Substitutions in a nanobody directed at a Eubacteriales cell division protein

The target is a protein involved in cell division, from Eubacteriales.

Target sequence: MIKQNLFQEADTYRDRLKTARAIPADERASLDRYFRIGLSYSSNALEGNALTLEETKLLLVKGTVSGEKPLKAYLEVVGHANAYDYMLSCARDPQAAPTEDMIKKLHFLFYQKIDLDSAGVYRDMPVYIPGTEYIPPLSEDVPHLMSHFIDQIQSSAATLHPIERAAMALKRLLDIHPFTDGNGRTGRLLMNYLLIRDGYSAVSISPDRKEAYVKALIEAQTRKNPDPFIELIAQCVLDTEKDYCRLLKLED

Starting nanobody sequence: QVQLQESGGGLVQAGGSLRLSCTYSGQSFSERVMGWFRQAPGKERETVATISIRGDYMQYADAVKGRFTISRDNAKDTVYLEMNSLKPEDTAVYYCASLSVSWFEPLKRNWGQGTQVTVSS

Here is the predicted structure of the unmutated complex.
């Protein structure tokens, strides 16, 4: 019920954005840069990166390192922006499809300057997630699970609403936890790839929602109850679409 | 309910062979990644072999490569472990395990009761 109402409202805004005036190429490029910066900030903040939006913008726009954060924090911002560019190019390529290689490349571009040996390579050791009783699968199962996960993404297009599909893809990637680190950033990029291909805008999960996001994810992973997570993602889609309408000076 | 029943364990001389079987009862065996695990006394459970849902991709622990073969028969809901050239260090309780890949199910492994394999020197 709540989930379906959110899907309908998000689709109303998506269709409004689709039927609005044509967006000039320079205006589209400006919006792309705006969300490139915003997603690098928000996705890294969800994982504990302390760089502010202003510090993120200075780094990505002017190459200015500001603040006294650990080097890794700046590398995460630049890595996310590079992986975002690849995600967006794939989303706009009609011949692209979600593949294991795409997911590995998203992770590689994000993580290569942080730890080259781990970048784009499935883990071979157990991992543990602080703050949850959820235990990810054995590393020996990761290749089997990832191969089948790709098939599930493709087949679900016929049966799931696009927002539900994208939210479940994010959740399942986090369930499998295929990399030693960077699963959250990689998963959110995959979710955005799927959303953009289905006609939605790139979607940010605000750091202000971090507690609700983590709680909903744990509920989905430990209690077979994904609806709070799907509803949170749907609300984020809707919020982002409203921002697009405001930035494009379209009516609410 | 998912249930897993191992059979085929026993006492065997070093250099000998055994074939373990695991019958699966429950829904959707064809959507289960299957595996064999083992636990020797005083040691932690370790992976021996895993097999994909279609049976076309297998992984083996280094200690058993070239000696053990995992296979599955989806028509009989059964997974097998052929163990050749057995060594005393292969002595352990061998467990069958399944992991559902279903999109909406939790990623949780189900375990069998285990079957003892003892390799005498």

All structures and binding outcomes described here are computed, and none comes from an experiment.

The first trial changes serine 52 to alanine in the nanobody's CDR2 loop (numbering is sequential along each chain), and the substitution is predicted to be tolerated. Either side chain only grazes the target's His144, so the hydroxyl appears to contribute little. The starting design remains the parent sequence, the best so far, on which the next trial builds.

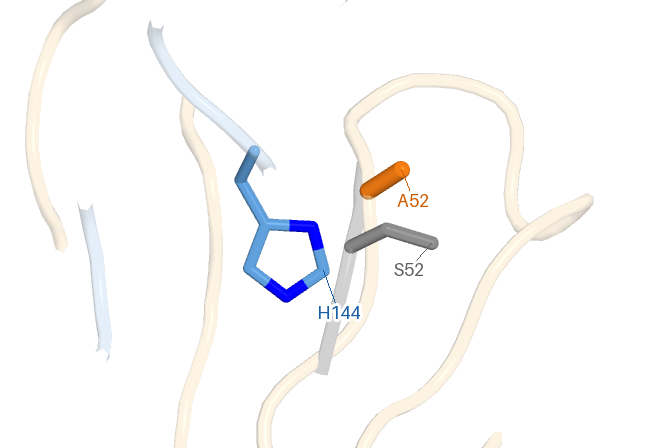
Serine 52 to alanine beside His144, with the old side chain in gray, the new one in orange and the target in blue. Dashes in these pictures mark polar contacts in a single prediction; a bond that most other predictions lack is treated as absent in the text.

Changing proline 106 to alanine in CDR3 leaves predicted affinity about the same. The proline ring rests against the target's Lys224, which alanine scarcely reaches. The binder's Trp103 gains contacts with target Ser156 and Arg172, perhaps in compensation. Proline stays.

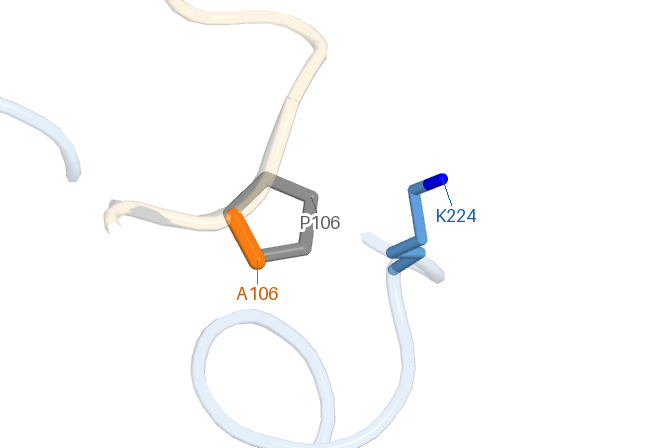
Proline 106 to alanine, next to the target's Lys224.

The substitution of tryptophan 103 to aspartate in CDR3 is predicted to be damaging. The indole lies against the target's Phe149, Gln152, Ile153, Met168 and Ala169, a largely nonpolar helical surface. Aspartate instead makes a hydrogen bond to Gln152 and a salt bridge with target Arg172, which apparently cannot repay the loss of so much packing. Tryptophan is retained.

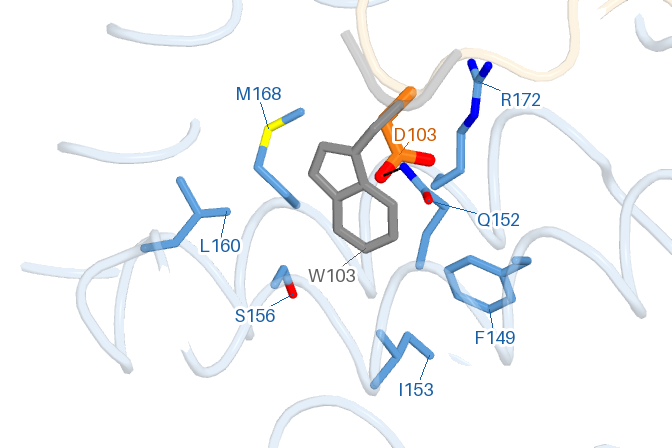
Tryptophan 103 to aspartate, among target residues including Phe149, Gln152, Ile153, Met168 and Arg172.

With tyrosine 57 to aspartate in CDR2, predicted binding is stronger. Tyrosine touches the target's Pro143 and His144, whereas aspartate keeps only His144, and the binder's Gln59 loses a hydrogen bond to the backbone of target Glu140. A small carboxylate may suit the neighboring histidine, although these contacts alone do not explain the gain. Asp57 enters the parent sequence.

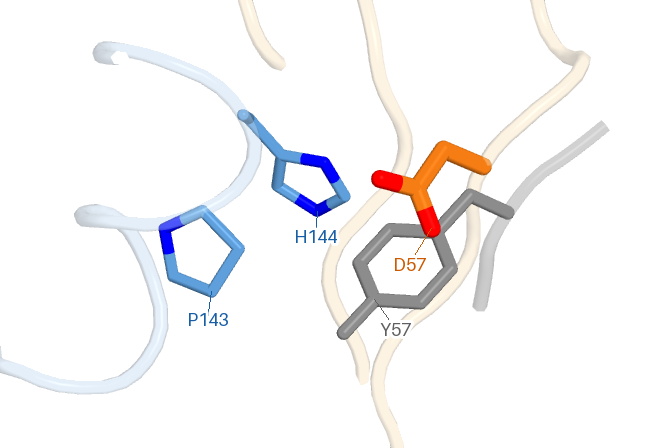
Tyrosine 57 to aspartate, with the target's Pro143 and His144.

The next trial pairs isoleucine 51 to proline in CDR2 with leucine 99 to phenylalanine in CDR3, and predicted affinity decreases. Position 51 loses its marginal contact with target His144, while Phe99 keeps target Leu145 but loses Asp141. The binder's Val33 and Thr50 also let go of His144, although Ile53 gains contact there. Proline may distort the strand, or the aromatic ring may crowd its neighbors; the trial cannot separate the two. Neither is kept.

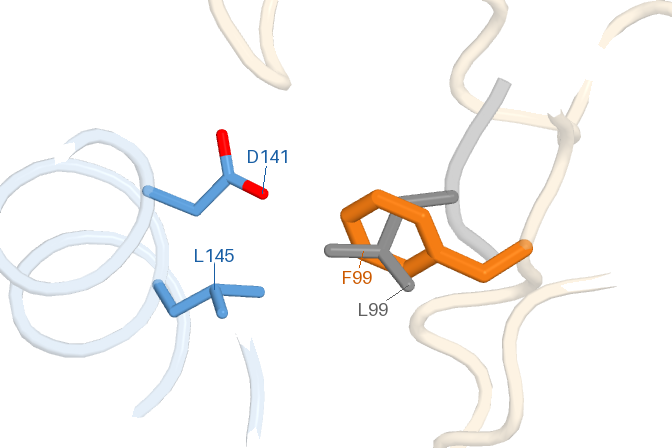
Leucine 99 to phenylalanine, near the target's Asp141 and Leu145.

Arginine 109 to tyrosine in CDR3 is predicted to be tolerated. Arginine forms a salt bridge with the target's Asp141. Tyrosine instead lies against Pro137, Leu138 and Asp141, hydrogen bonding to Asp141 and the Leu138 backbone. This broader contact seems worth about as much as the charge pair it replaces, and the parent sequence keeps arginine.

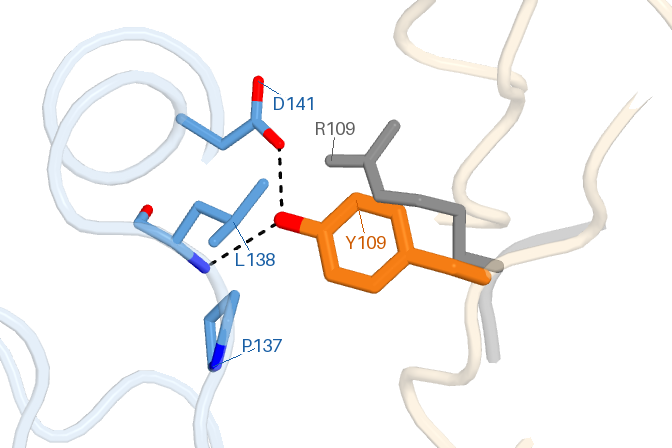
Arginine 109 to tyrosine, alongside the target's Pro137, Leu138 and Asp141.

A variant with serine 102 to arginine in CDR3 is predicted to bind more tightly. Both residues hydrogen bond to the target's Arg172 through their backbone, and the longer side chain finds no steady new partner, so the contacts leave the improvement unexplained. Arg102 is carried forward.

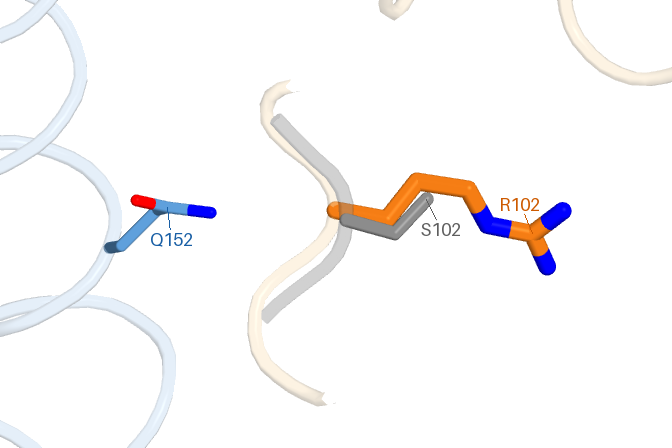
Serine 102 to arginine, shown with the target's Gln152.

Predicted binding is weaker after the substitution of isoleucine 53 to histidine in CDR2. Both side chains sit against the target's His148, and histidine adds a hydrogen bond to it. Stripping water from the polar imidazole may cost more than that bond returns, which would favor an aliphatic residue here. The substitution is dropped.

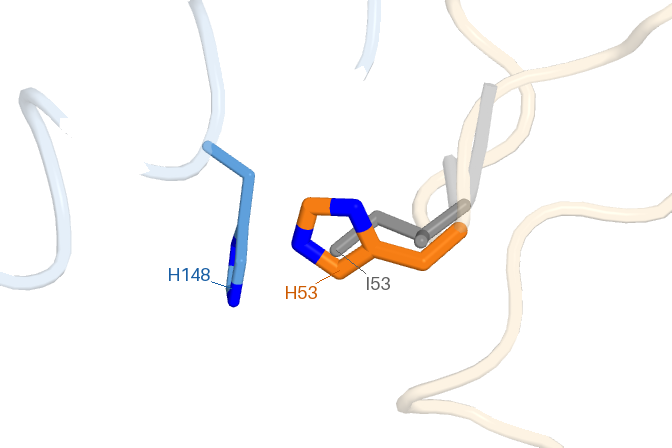
Isoleucine 53 to histidine, beside the target's His148.

Leucine 99 to isoleucine in CDR3 makes little difference to predicted affinity. The isomer still touches the target's Asp141, but both it and the binder's Val101 lose contact with target Leu145. New packing of the binder's Trp103 against target Ile153 and Leu160 may offset this. Leucine remains.

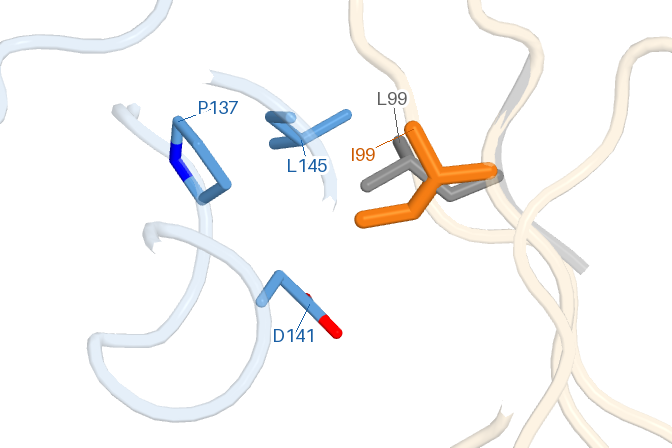
Leucine 99 to isoleucine, with the target's Pro137, Asp141 and Leu145.

Serine 100 to asparagine in CDR3 is predicted to be advantageous. Neither residue makes a lasting contact with the target, so the effect is probably indirect, through the shape of the loop. Farther along it, Phe104 exchanges target Pro226 for Glu164, and Glu105 gains packing and a salt bridge with target Lys224. Asn100 joins the parent sequence.

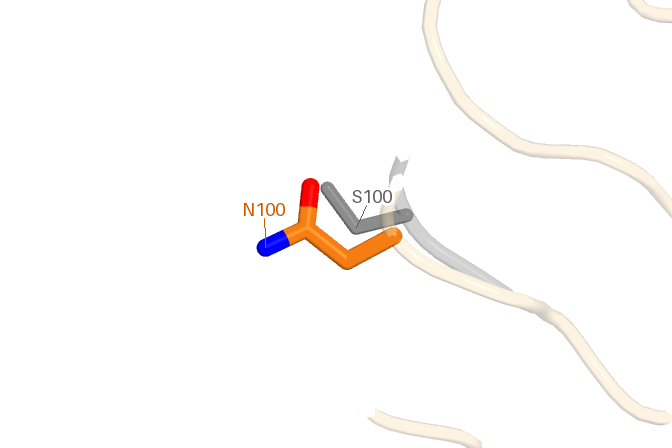
Serine 100 to asparagine, with no target residue near enough to be drawn.

On changing glutamate 105 to methionine in CDR3, the nanobody is predicted to bind more weakly. Methionine preserves the backbone hydrogen bond to target Arg172 and the packing against Lys224, but cannot form the salt bridge. The binder's Phe104 also loses target Glu164. The result suggests that the negative charge matters, and glutamate is kept.

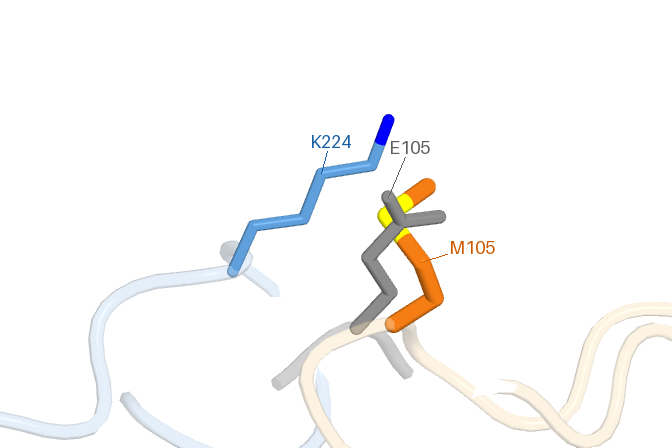
Glutamate 105 to methionine, next to the target's Lys224.

When valine 33 to isoleucine in CDR1 is combined with isoleucine 53 to valine in CDR2, predicted affinity increases. The larger Ile33 keeps target His144 and also reaches Leu145, while the smaller Val53 still meets His148. Nearby, the binder's Gln59 gains contact with His144 and its Val101 loses Leu145. Redistributing nonpolar bulk may improve the fit along this helix, though neither substitution can be credited alone. Both pass into the parent sequence.

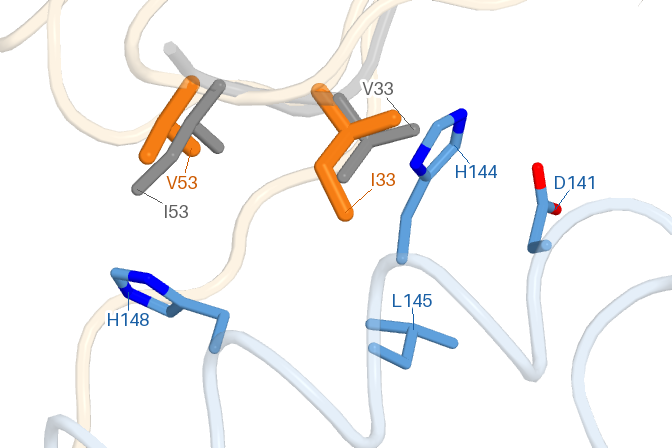
Valine 33 to isoleucine and isoleucine 53 to valine, with the target's Asp141, His144, Leu145 and His148.

Valine 101 to threonine in CDR3 is predicted to be neutral. Threonine, similar in shape, retains the packing against target His148 and the backbone hydrogen bonds to Gln152 and Arg172. It adds a hydrogen bond to His148, which may merely replace one to water. Valine stays.

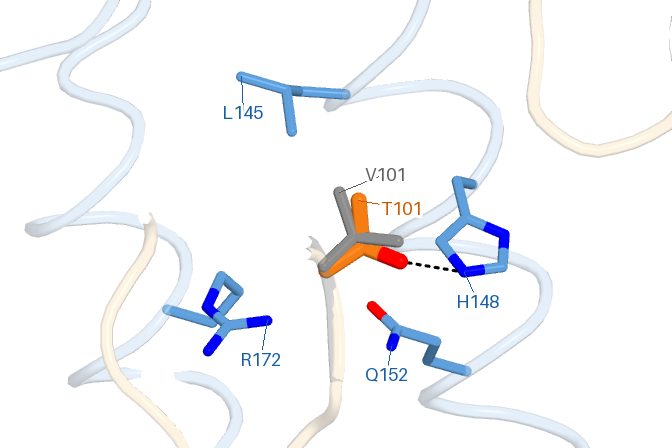
Valine 101 to threonine, among the target's Leu145, His148, Gln152 and Arg172.

Predicted affinity decreases with leucine 107 to phenylalanine in CDR3. Both residues contact the target's Pro137, Leu145, Arg172, Asp175 and Ile176, but the rest of the loop changes. Val101 regains target Leu145 yet loses its backbone hydrogen bond to Arg172, and Phe104 and Pro106 part from target Glu164 and Gln221, respectively. The larger ring seems to fit at its neighbors' expense, and it is not adopted.

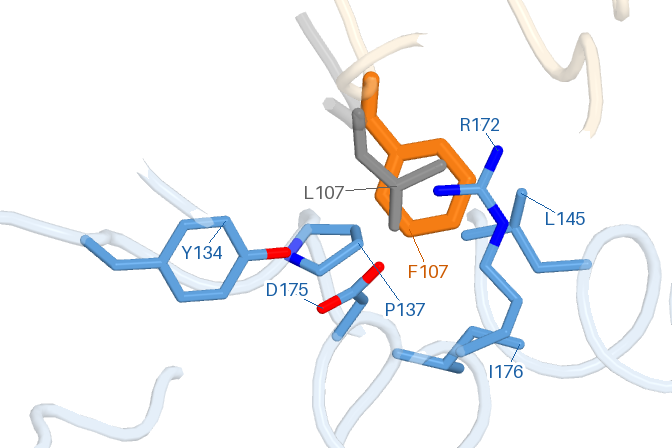
Leucine 107 to phenylalanine, with the target's Tyr134, Pro137, Leu145, Arg172, Asp175 and Ile176.

Methionine 58 to threonine in CDR2 is predicted to be tolerated. Each residue only brushes the target's His144, consistent with a peripheral position. The parent sequence is unchanged.

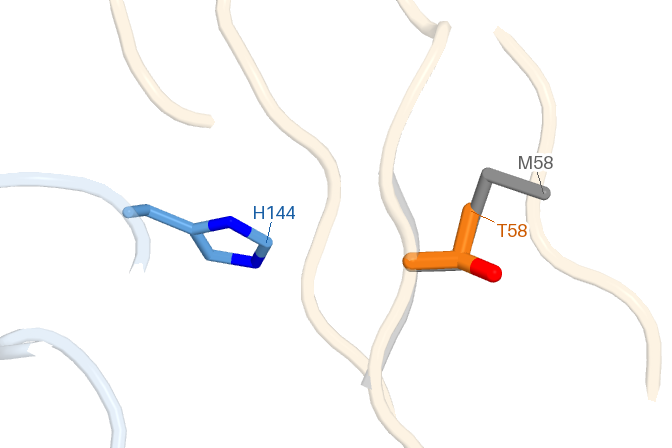
Methionine 58 to threonine, near the target's His144.

The best design overall carries Ile33, Val53, Asp57, Asn100 and Arg102, and its predicted binding is far stronger than that of the starting nanobody.

Final sequence: QVQLQESGGGLVQAGGSLRLSCTYSGQSFSERIMGWFRQAPGKERETVATISVRGDDMQYADAVKGRFTISRDNAKDTVYLEMNSLKPEDTAVYYCASLNVRWFEPLKRNWGQGTQVTVSS

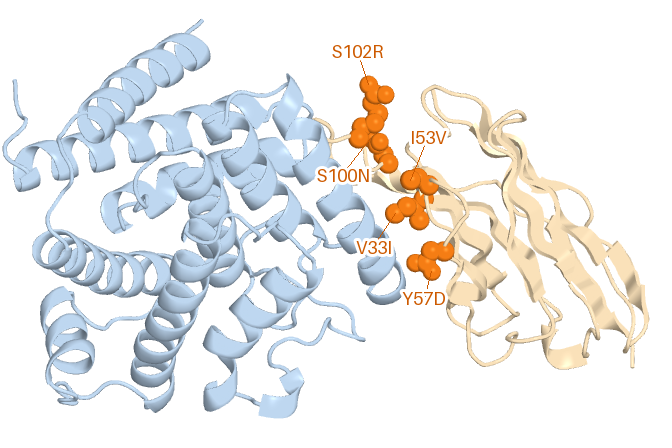
The whole final complex, with the target in pale blue, the binder in pale orange and the side chains that differ from the start as orange spheres.

Against this target, the predictions favor an interface built largely on CDR3. They call for a large aromatic residue at binder position 103 against the target's Phe149, Met168 and Ala169, leucine at 107 beside target Leu145 and Ile176, and an acidic residue at 105 facing target Lys224. In the confidently modelled final complex, the loop's backbone hydrogen bonds to target Arg172 and Gln152. Asn100 and Arg102 are also favored, although their side chains have no steady target partner.

Along the target helix bearing His144, Leu145 and His148, the predictions favor the aliphatic pair Ile33 and Val53, together with Asp57, which hydrogen bonds to His144 in the final model. The binder's Arg54 and Arg109 form salt bridges with target Asp151 and Asp141, respectively, though tyrosine serves about as well at 109. The choices to avoid are aspartate at 103, histidine at 53, methionine at 105, phenylalanine at 107, and proline at 51 combined with phenylalanine at 99. Replacing a packed nonpolar side chain with one that adds a hydrogen bond brings no predicted gain at 53, 101 or 103.